The binder covered a surface of a ribosomal L7Ae/L30e/S12e/Gadd45 family protein from Eubacteriales where an exposed strand ran between helices. On one side lay a helix rich in charged side chains, and on the other a largely nonpolar patch beside the C-terminal helix. The binder was a nanobody, numbered here sequentially along its chain, as is the target. Nothing was measured in the laboratory: the structures were predicted, and every effect was judged by computation.

Target sequence: MQKNKLLSMLGIAKRAGALSMGHDAAVNSLFSKKAEAIVLACDVSQRAERDMRILAEKHGSGVCVFRADITMEEIFLACGYKAGILAVCNPEFSKKIISLINE

Starting nanobody: QVQLQESGGGLVQAGDSLRLSCTTSGSISRFATMGWFRQAPGEEREFGASISWGGDTYYADSVKGRFTISRDNAKNTVYLQMNSLKAEDTAVYYCAASYAYDPSDEEYVAYWGQGTQVTVSS

A model of the two together, with the target as the first chain:
């Protein structure tokens, strides 16, 4: 995983309005069909992880859930907002973010 | 870089059991999913089994009830217990680690092992 590039891209996605941050924002993005991918911080609770995974399966229509090796504090430093659950709401940002997670 | 190393493959008779192991060079708890794919001669690589970070397990229909995936986080190791082996289980078995929770989609596999051969004689 390309951690520093991933955090930089999340910051860019946030400023471009392509990132929904936090549980309620991510859930709204799933229900409105705006979410292209869900990214979980590695320090999110097992309960939050399970709940988000179940919701994406039921309502996400093929939206994939990722657990990235980044913390909520690192997300805060990159994006200016602390959250453990992110929805990526743009197809091009989603492709770039997934690529950086898997590199 | 994370390195995955499989072991436990070999030649067995139909009906036999084998246990595959996959050890990582880092903590397996950093991944959303660890699992096994397999590739028979002349065929596409296919999903076998996976285990999520939360402990949920998933199996391809062709191995359900015969194969069991498990893990030991302290040893950074994932196991595939293969019982009631059939000739059709002959394949190279690949360990896979993913940051995605999709258990069957190899597109999102971040790291692959080198593979271990399992051969089941009739």
């Amino acid at each position: 995983m390309q951690k520093n590039k991933l955090l930089s891209m999340l910051g860019i996605a946030k400023r471009a309005g392509a990132l929904s941050m936090g549980h309620d924002a991510a859930v709204n993005s799933l229900f409105s069909k705006k979410a292209e991918a869900i990214v979980l911080a590695c320090d999110v609770s097992q309960r939050a992880e399970r709940d988000m995974r179940i919701l994406a399966e039921k309502h996400g229509s093929g939206v994939c859930v990722f657990r990235a090796d980044i913390t909520m504090e690192e997300i805060f430093l990159a994006c200016g907002y602390k959250a453990g659950i992110l929805a990526v709401c743009n197809p091009e940002f989603s492709k770039k973010i997934i690529s950086l997670i898997n590199e | 870089q994370v390195q995955l190393q499989e072991s436990g493959g070999g030649l067995v008779q139909a009906g036999d059991s084998l246990r595959l192991s996959c050890t990582t060079s880092g903590s397996i708890s950093r991944f959303a999913t660890m699992g096994w794919f397999r590739q028979a001669p002349g065929e596409e690589r296919e999903f076998g089994a996976s285990i999520s970070w939360g402990g949920d397990t998933y199996y391809a229909d062709s191995v359900k009830g015969r194969f069991t995936i498990s893990r030991d986080n302290a040893k950074n190791t994932v196991y595939l217990q293969m019982n009631s082996l059939k000739a059709e289980d002959t394949a190279v078995y690949y360990c896979a680690a993913s940051y995605a929770y999709d258990p069957s989609d190899e597109e999102y596999v971040a790291y692959w092992g080198q593979g271990t051969q399992v051969t089941v004689s009739s």

In the starting model, Tyr99 and Tyr101 of the binder's CDR3 paired their backbones with target strand residues Arg67 and Val65, while the loop's Tyr108 covered the nonpolar patch. CDR1 reached target Arg67 and Asp69, and CDR2 faced the charged helix. Each mutant was made from and compared with the parent, the best design up to that point.

Asp105Leu, in CDR3, was predicted to be helpful. Neither side chain held a lasting contact with the target, although binder Tyr108 now also lay against target Asn102. Removing the charge may have acted indirectly, through the shape or electrostatics of the loop. This mutant became the parent.

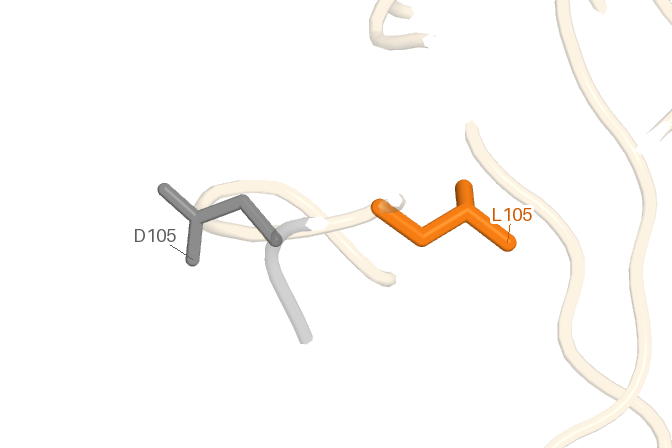
Asp105Leu is shown with the old side chain in gray laid onto the new pose and the new one in orange; target residues, blue in close-ups, are too distant to appear. The close-ups each come from a single predicted structure, whose polar contacts are dashed; some don't hold up in repeat predictions, and the text doesn't count them.

Gly54Leu, in CDR2, was predicted to be very harmful. The glycine had only grazed target Glu49, and with leucine the binder could not be placed reliably. Leucine adds bulk and restricts the backbone, but no dependable contacts showed whether either mattered.

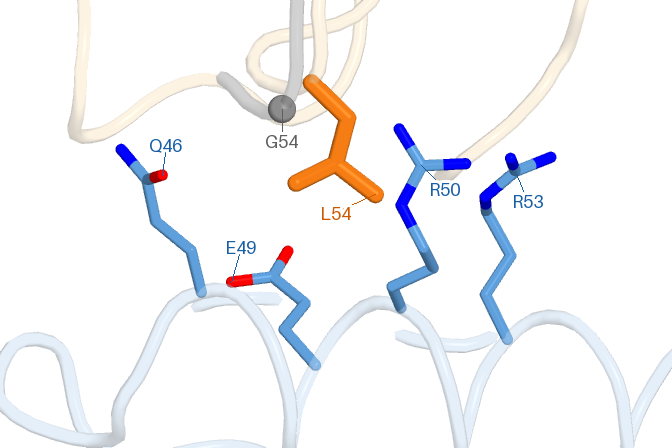
Gly54Leu is shown beside target Gln46, Glu49, Arg50 and Arg53.

With Tyr101Gln, predicted affinity was much lower. This CDR3 tyrosine had hydrogen-bonded to target Glu49 and rested against Glu49, Arg53, Val65 and Arg67, bridging helix and strand. The mutant had no convincing binding mode, which suggested that a flexible, neutral amide could not replace the ring in this parent.

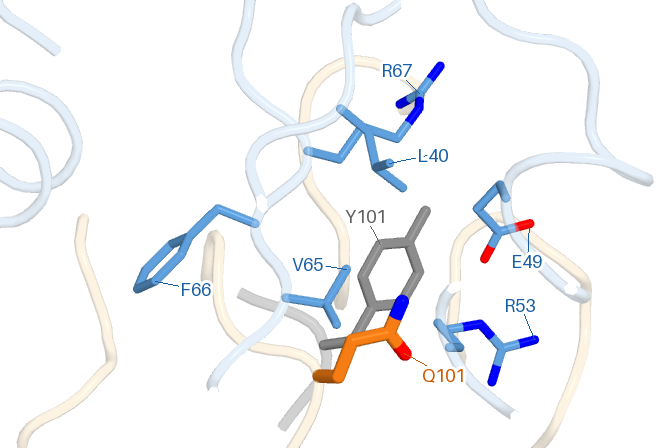
Tyr101Gln is overlaid on the earlier pose, near target Glu49, Arg53, Val65 and Arg67.

The Ala100Ile mutant was expected to be a far weaker binder. The alanine sat between the strand-pairing residues of CDR3 and touched target Phe66. The mutant's placement was uncertain, but a bulky, β-branched side chain plausibly did not fit where the two backbones ran so close.

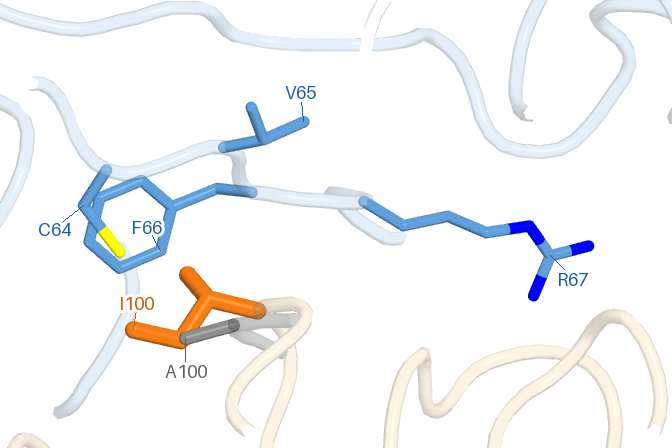
Ala100Ile is overlaid on the earlier pose, along target Cys64, Val65, Phe66 and Arg67.

For Gly54Leu + Glu107Lys, predicted affinity was higher. Where glycine had offered little, Leu54 lay against target Gln46, Glu49, Arg50 and Arg53, and its backbone hydrogen-bonded to Arg50. Such long polar side chains have hydrocarbon stems on which a leucine can rest. Binder Tyr101 lost its contact with target Arg67, and CDR3 position 107 made no steady contact before or after. Since Gly54Leu alone had been very harmful in the prediction, the leucine evidently depended on Glu107Lys, for reasons the contacts did not reveal. Both mutations were carried forward.

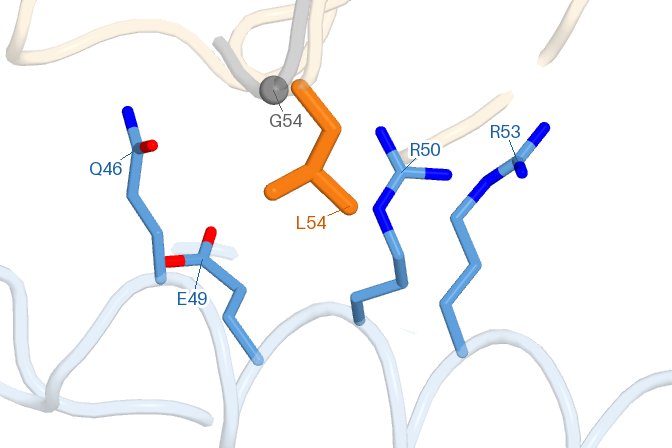
Gly54Leu is shown in the double mutant, with target Gln46, Glu49, Arg50 and Arg53.

Arg30Lys, in CDR1, was predicted to be harmless. Lysine preserved the positive charge and, like arginine, lay against target Asp69 and formed a salt bridge with it. With nothing gained, the parent kept Arg30.

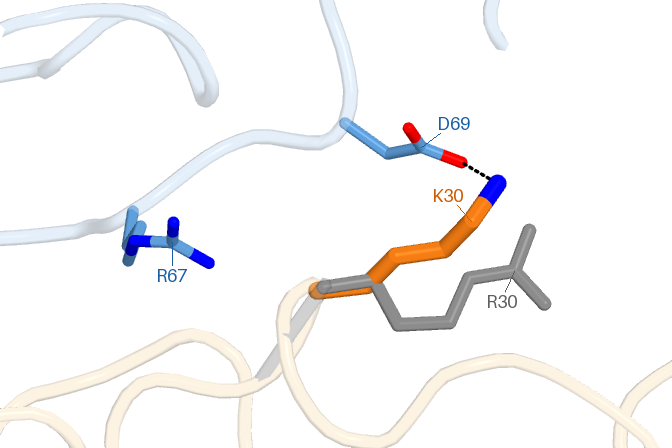
Arg30Lys is shown with target Arg67 and Asp69.

Tyr58Phe + Tyr108Asn gave a much lower predicted affinity. Position 58, in CDR2, stayed clear of the target with either residue. Tyr108 had covered target Cys64, Phe66, Ile98 and Asn102, whereas asparagine only touched Phe66 and hydrogen-bonded to Asn102. Binder Tyr101 also stopped packing against target Glu49. Uncovering the nonpolar patch was the likelier cause, although neither mutation was tried alone.

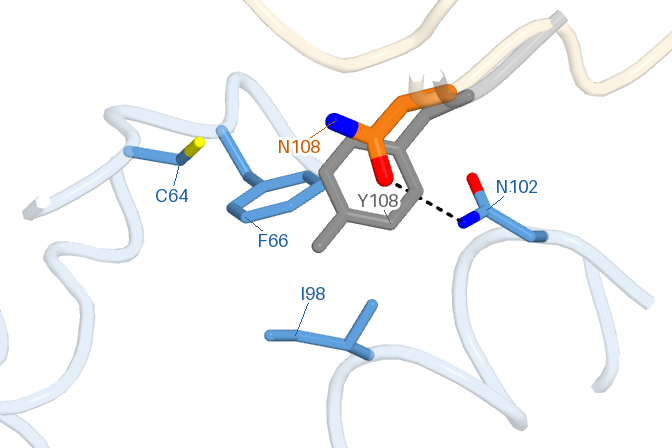
Tyr108Asn is shown with target Cys64, Phe66, Ile98 and Asn102.

Trp53Leu + Tyr108Lys was predicted to be severely harmful. Trp53, in CDR2, had leaned on target Arg67, and Tyr108 on the nonpolar patch. No trustworthy complex emerged. Aromatic faces suit both arginine and hydrophobic surfaces, and a lysine charge is costly to bury, so either mutation could have been responsible.

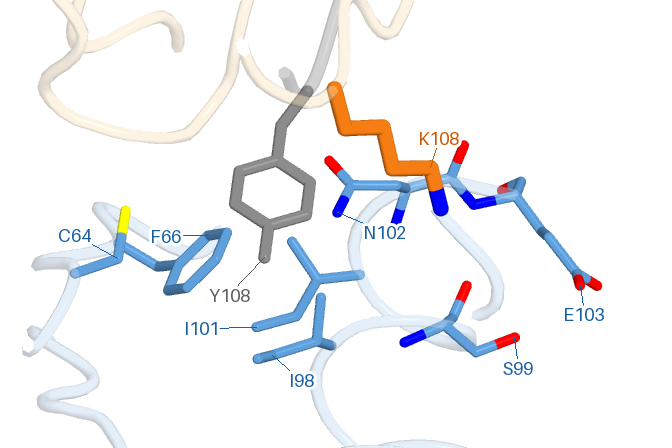
Tyr108Lys is overlaid on the earlier pose, near target Cys64, Phe66, Ile98 and Asn102.

The Arg30Phe + Tyr101Asp mutant was expected to be a much weaker binder. It gave up the CDR1 salt bridge to target Asp69 and put a short acid where the tyrosine had met target Glu49, Arg53 and Val65. Lost packing and repulsion from Glu49 were possible causes, but the binder's position was unresolved and the two effects could not be separated.

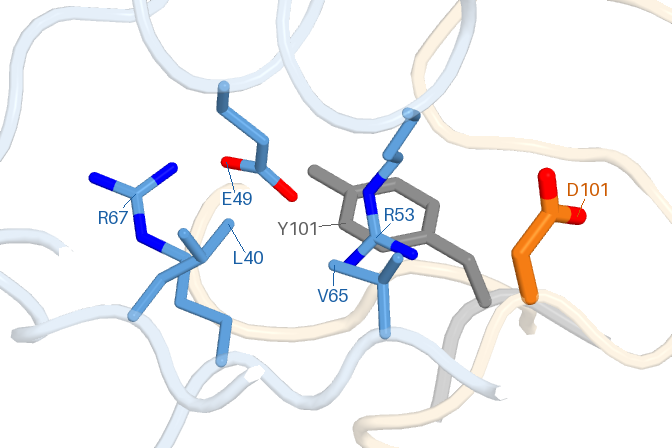
Tyr101Asp is shown with target Leu40, Glu49, Arg53, Val65 and Arg67.

Phe31Tyr, in CDR1, lowered predicted affinity sharply. The phenylalanine had merely brushed target Arg67, yet adding a hydroxyl left no well-defined complex. That slight contact did not explain so large an effect.

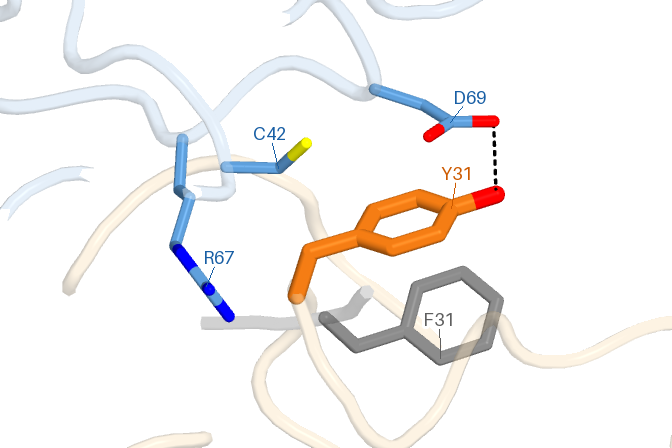
Phe31Tyr is shown with target Cys42, Arg67 and Asp69.

Arg30Ala + Pro103Gly was predicted to be harmless. Alanine still touched target Asp69, though without a salt bridge, and CDR3 position 103 lost its glancing contact with target Arg53. Both lost interactions therefore seemed dispensable in this parent, which was retained.

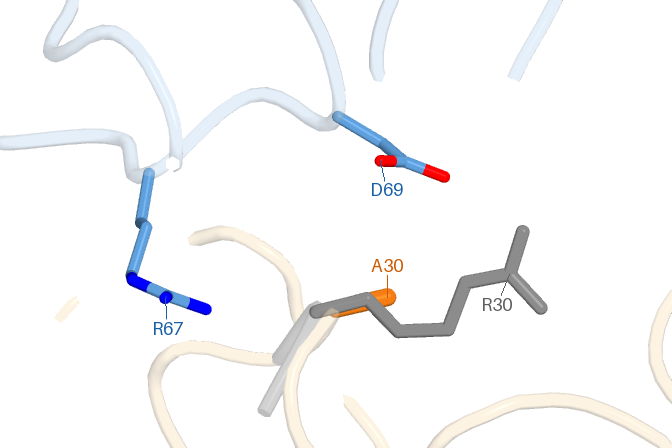
Arg30Ala is shown with target Arg67 and Asp69.

The Tyr101Glu + Asp102Pro mutant was expected to be a stronger binder. Glutamate kept the backbone pairing with target Val65 and the packing against Glu49, Arg53 and Val65. It lost the hydrogen bond to target Glu49 and brought a like charge close to it, but gained a salt bridge with target Arg53. Pro102 lightly touched target Arg53 and Glu57, where aspartate had made no steady contact. Elsewhere, the backbone of binder Phe31 hydrogen-bonded to target Arg67, binder Ser104 met target Cys64, and binder Leu54 left target Arg53.

Glutamate has the charge that glutamine lacks and more reach than aspartate, which may explain why it fared differently at position 101. Proline may also have stiffened the loop while removing an adjacent negative charge. Neither mutation could be credited alone, and both passed into the parent.

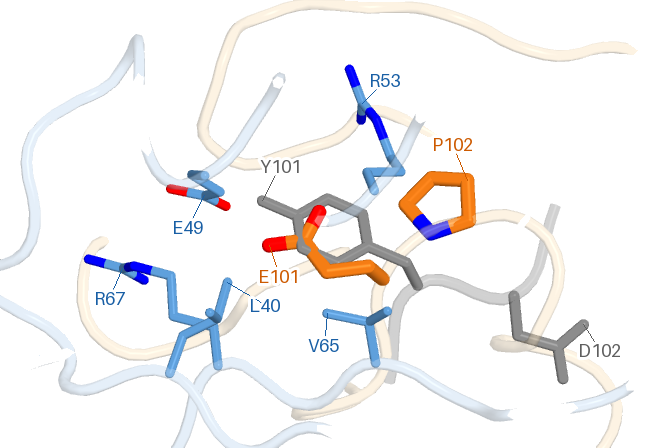
Tyr101Glu + Asp102Pro is shown with target Leu40, Glu49, Arg53, Val65 and Arg67.

Arg30Ser was predicted to be very harmful. It removed the side chain that paired with target Asp69, and the binder no longer settled into a reliable position. The salt bridge was an incomplete explanation, because alanine had been tolerated earlier, alongside Pro103Gly. The newer parent may have depended more on it, or serine may have suited the loop less well.

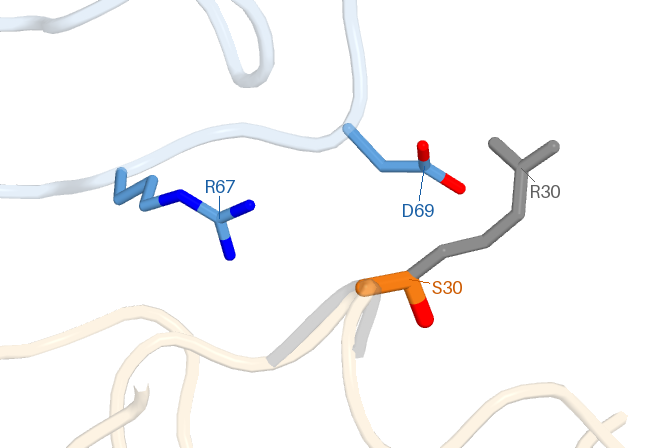
Arg30Ser is overlaid on the earlier pose, beside target Arg67 and Asp69.

With Leu54Gly + Pro102Ser, predicted affinity was far lower. The leucine's packing against target Gln46, Glu49 and Arg50 shrank to a faint contact with Arg50, and serine lost the proline's light contacts. Binder Ser104 also left target Cys64. A new hydrogen bond from the backbone of binder Trp53 to target Gln46 did not compensate. Reduced coverage of the helix and looser loops could both have contributed.

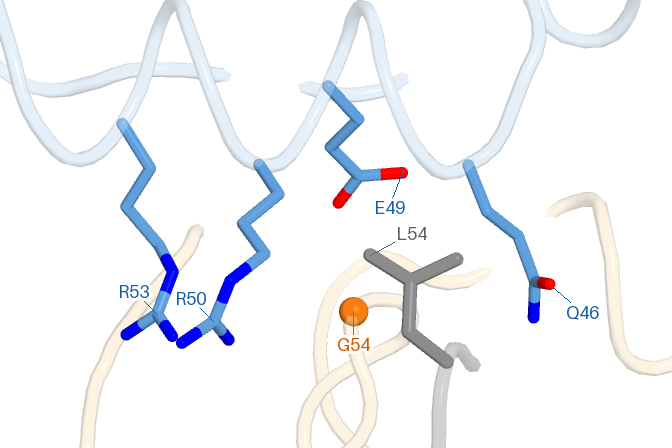
Leu54Gly is shown with target Gln46, Glu49, Arg50 and Arg53.

Phe31Arg + Leu54Trp was predicted to be strongly harmful. Arg31 hydrogen-bonded to the backbone of target Cys42 but set its positive charge beside target Arg67. Trp54 kept contact with target Gln46 and Glu49 while trading Arg50 for Arg67. Binder Ser29 and Trp53 lost their hold on that arginine, and the salt bridge from binder Arg30 to target Asp69 broke. Together, the new side chains appeared to crowd out the existing network around target Arg67.

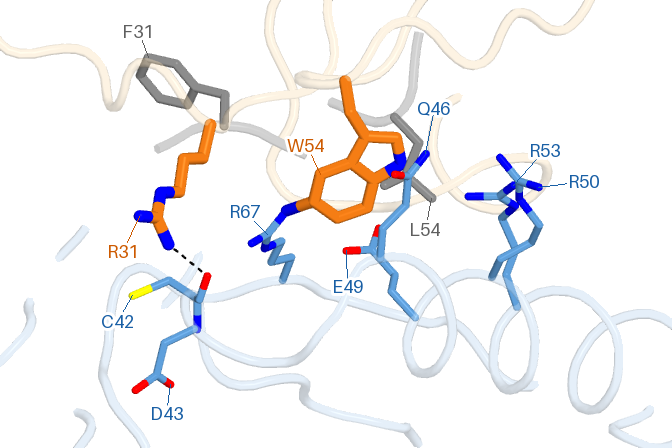
Phe31Arg + Leu54Trp is shown with target residues including Cys42, Gln46, Glu49, Arg50 and Arg67.

Asp56Trp, in CDR2, left predicted affinity about the same. Salt bridges with target Arg50 and Arg53 gave way to packing against those arginines and target Ile54, and binder Glu101 lost its own salt bridge. In return, binder Trp53 gained a backbone hydrogen bond to target Gln46, and binder Tyr99 reached target Ala68 and Asp69. The added contacts seemed to balance the lost charge pairing, and the parent kept Asp56.

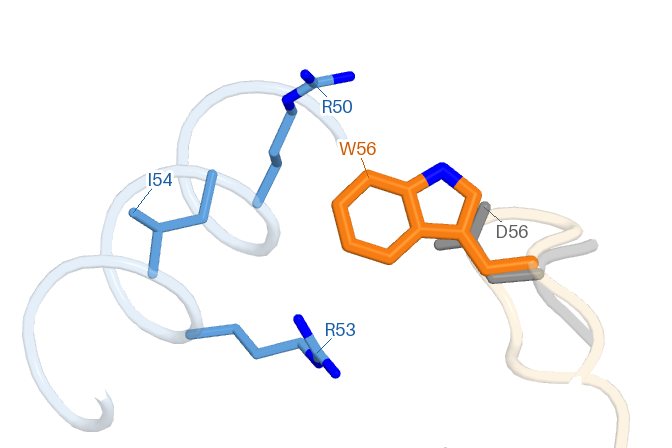
Asp56Trp is shown with target Arg50, Arg53 and Ile54.

The Tyr99Glu + Tyr108Lys mutant was expected to be a far weaker binder. Tyr99 had nestled against target Met1, Arg67 and Ile101, while Tyr108 covered the neighboring patch. Replacing both CDR3 rings with charged chains left no credible complex, probably because so much nonpolar packing was removed at once.

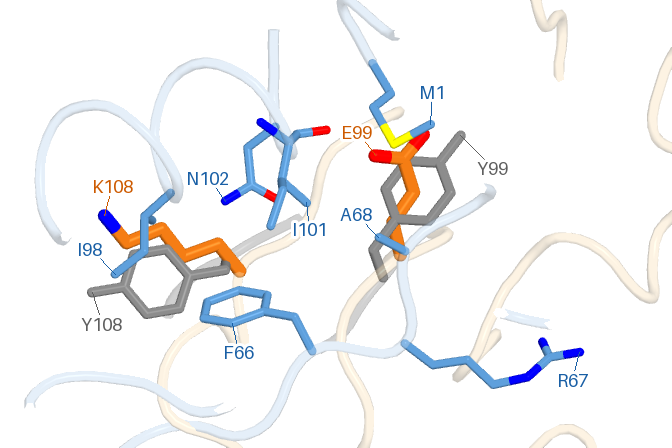
Tyr99Glu + Tyr108Lys is overlaid on the earlier pose, near target Met1, Phe66, Arg67, Ile98 and Ile101.

For Tyr99Thr, predicted affinity was much lower. Threonine favors strands and could in principle have kept the backbone pairing with target Arg67, yet the binder could not be docked with confidence. The ring's reach across target Met1, Arg67 and Ile101 therefore seemed important in itself.

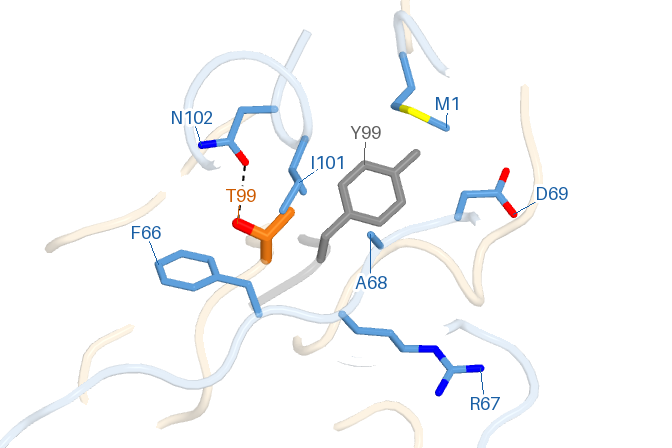
Tyr99Thr is shown with target residues including Met1, Phe66, Arg67 and Ile101.

Leu54Ala + Tyr108Arg was predicted to be very harmful. It shortened the side chain lying on target Gln46, Glu49 and Arg50 and put a charge where tyrosine had covered target Cys64, Phe66 and Ile98. The resulting arrangement was uncertain, and weakening either flank of the interface could have accounted for it.

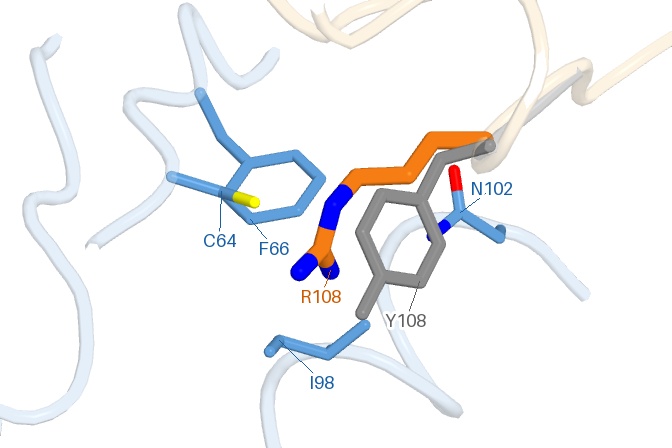
Tyr108Arg is overlaid on the earlier pose, near target Cys64, Phe66, Ile98 and Asn102.

The best design overall carried Gly54Leu + Tyr101Glu + Asp102Pro + Asp105Leu + Glu107Lys. Its interface was modelled with confidence, and it was expected to be a much stronger binder than the starting nanobody.

Final nanobody: QVQLQESGGGLVQAGDSLRLSCTTSGSISRFATMGWFRQAPGEEREFGASISWLGDTYYADSVKGRFTISRDNAKNTVYLQMNSLKAEDTAVYYCAASYAEPPSLEKYVAYWGQGTQVTVSS

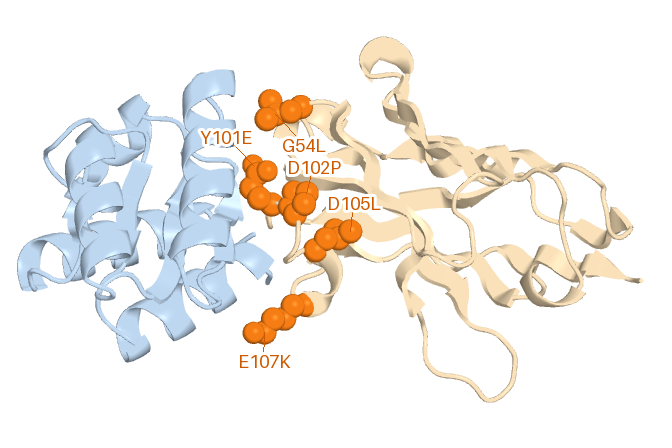
The final complex is shown with the target in pale blue, the binder in pale orange and the side chains that differ from the start as orange spheres.

For this target, the predictions favored a CDR3 that paired its backbone with target Val65 and Arg67, with a small side chain at binder position 100 and tyrosines at 99 and 108 to cover the adjoining nonpolar surface. Against the charged helix, they favored binder Glu101 together with Pro102, and Leu54 provided that Lys107 accompanied it. Binder position 56 could meet the target's arginines with either an acid or a tryptophan. Away from the interface, leucine was preferred to aspartate at binder position 105. In CDR1, Phe31 was best left alone, and a positive side chain at 30, facing target Asp69, was the safest choice, although its importance seemed to vary with the parent. The binder changes to avoid, on these predictions, were added bulk at 100, glutamine at 101, serine at 30, a small or charged residue at 99 and, judging from double mutants only, polar or charged replacements at 108 and extra bulk or positive charge beside target Arg67.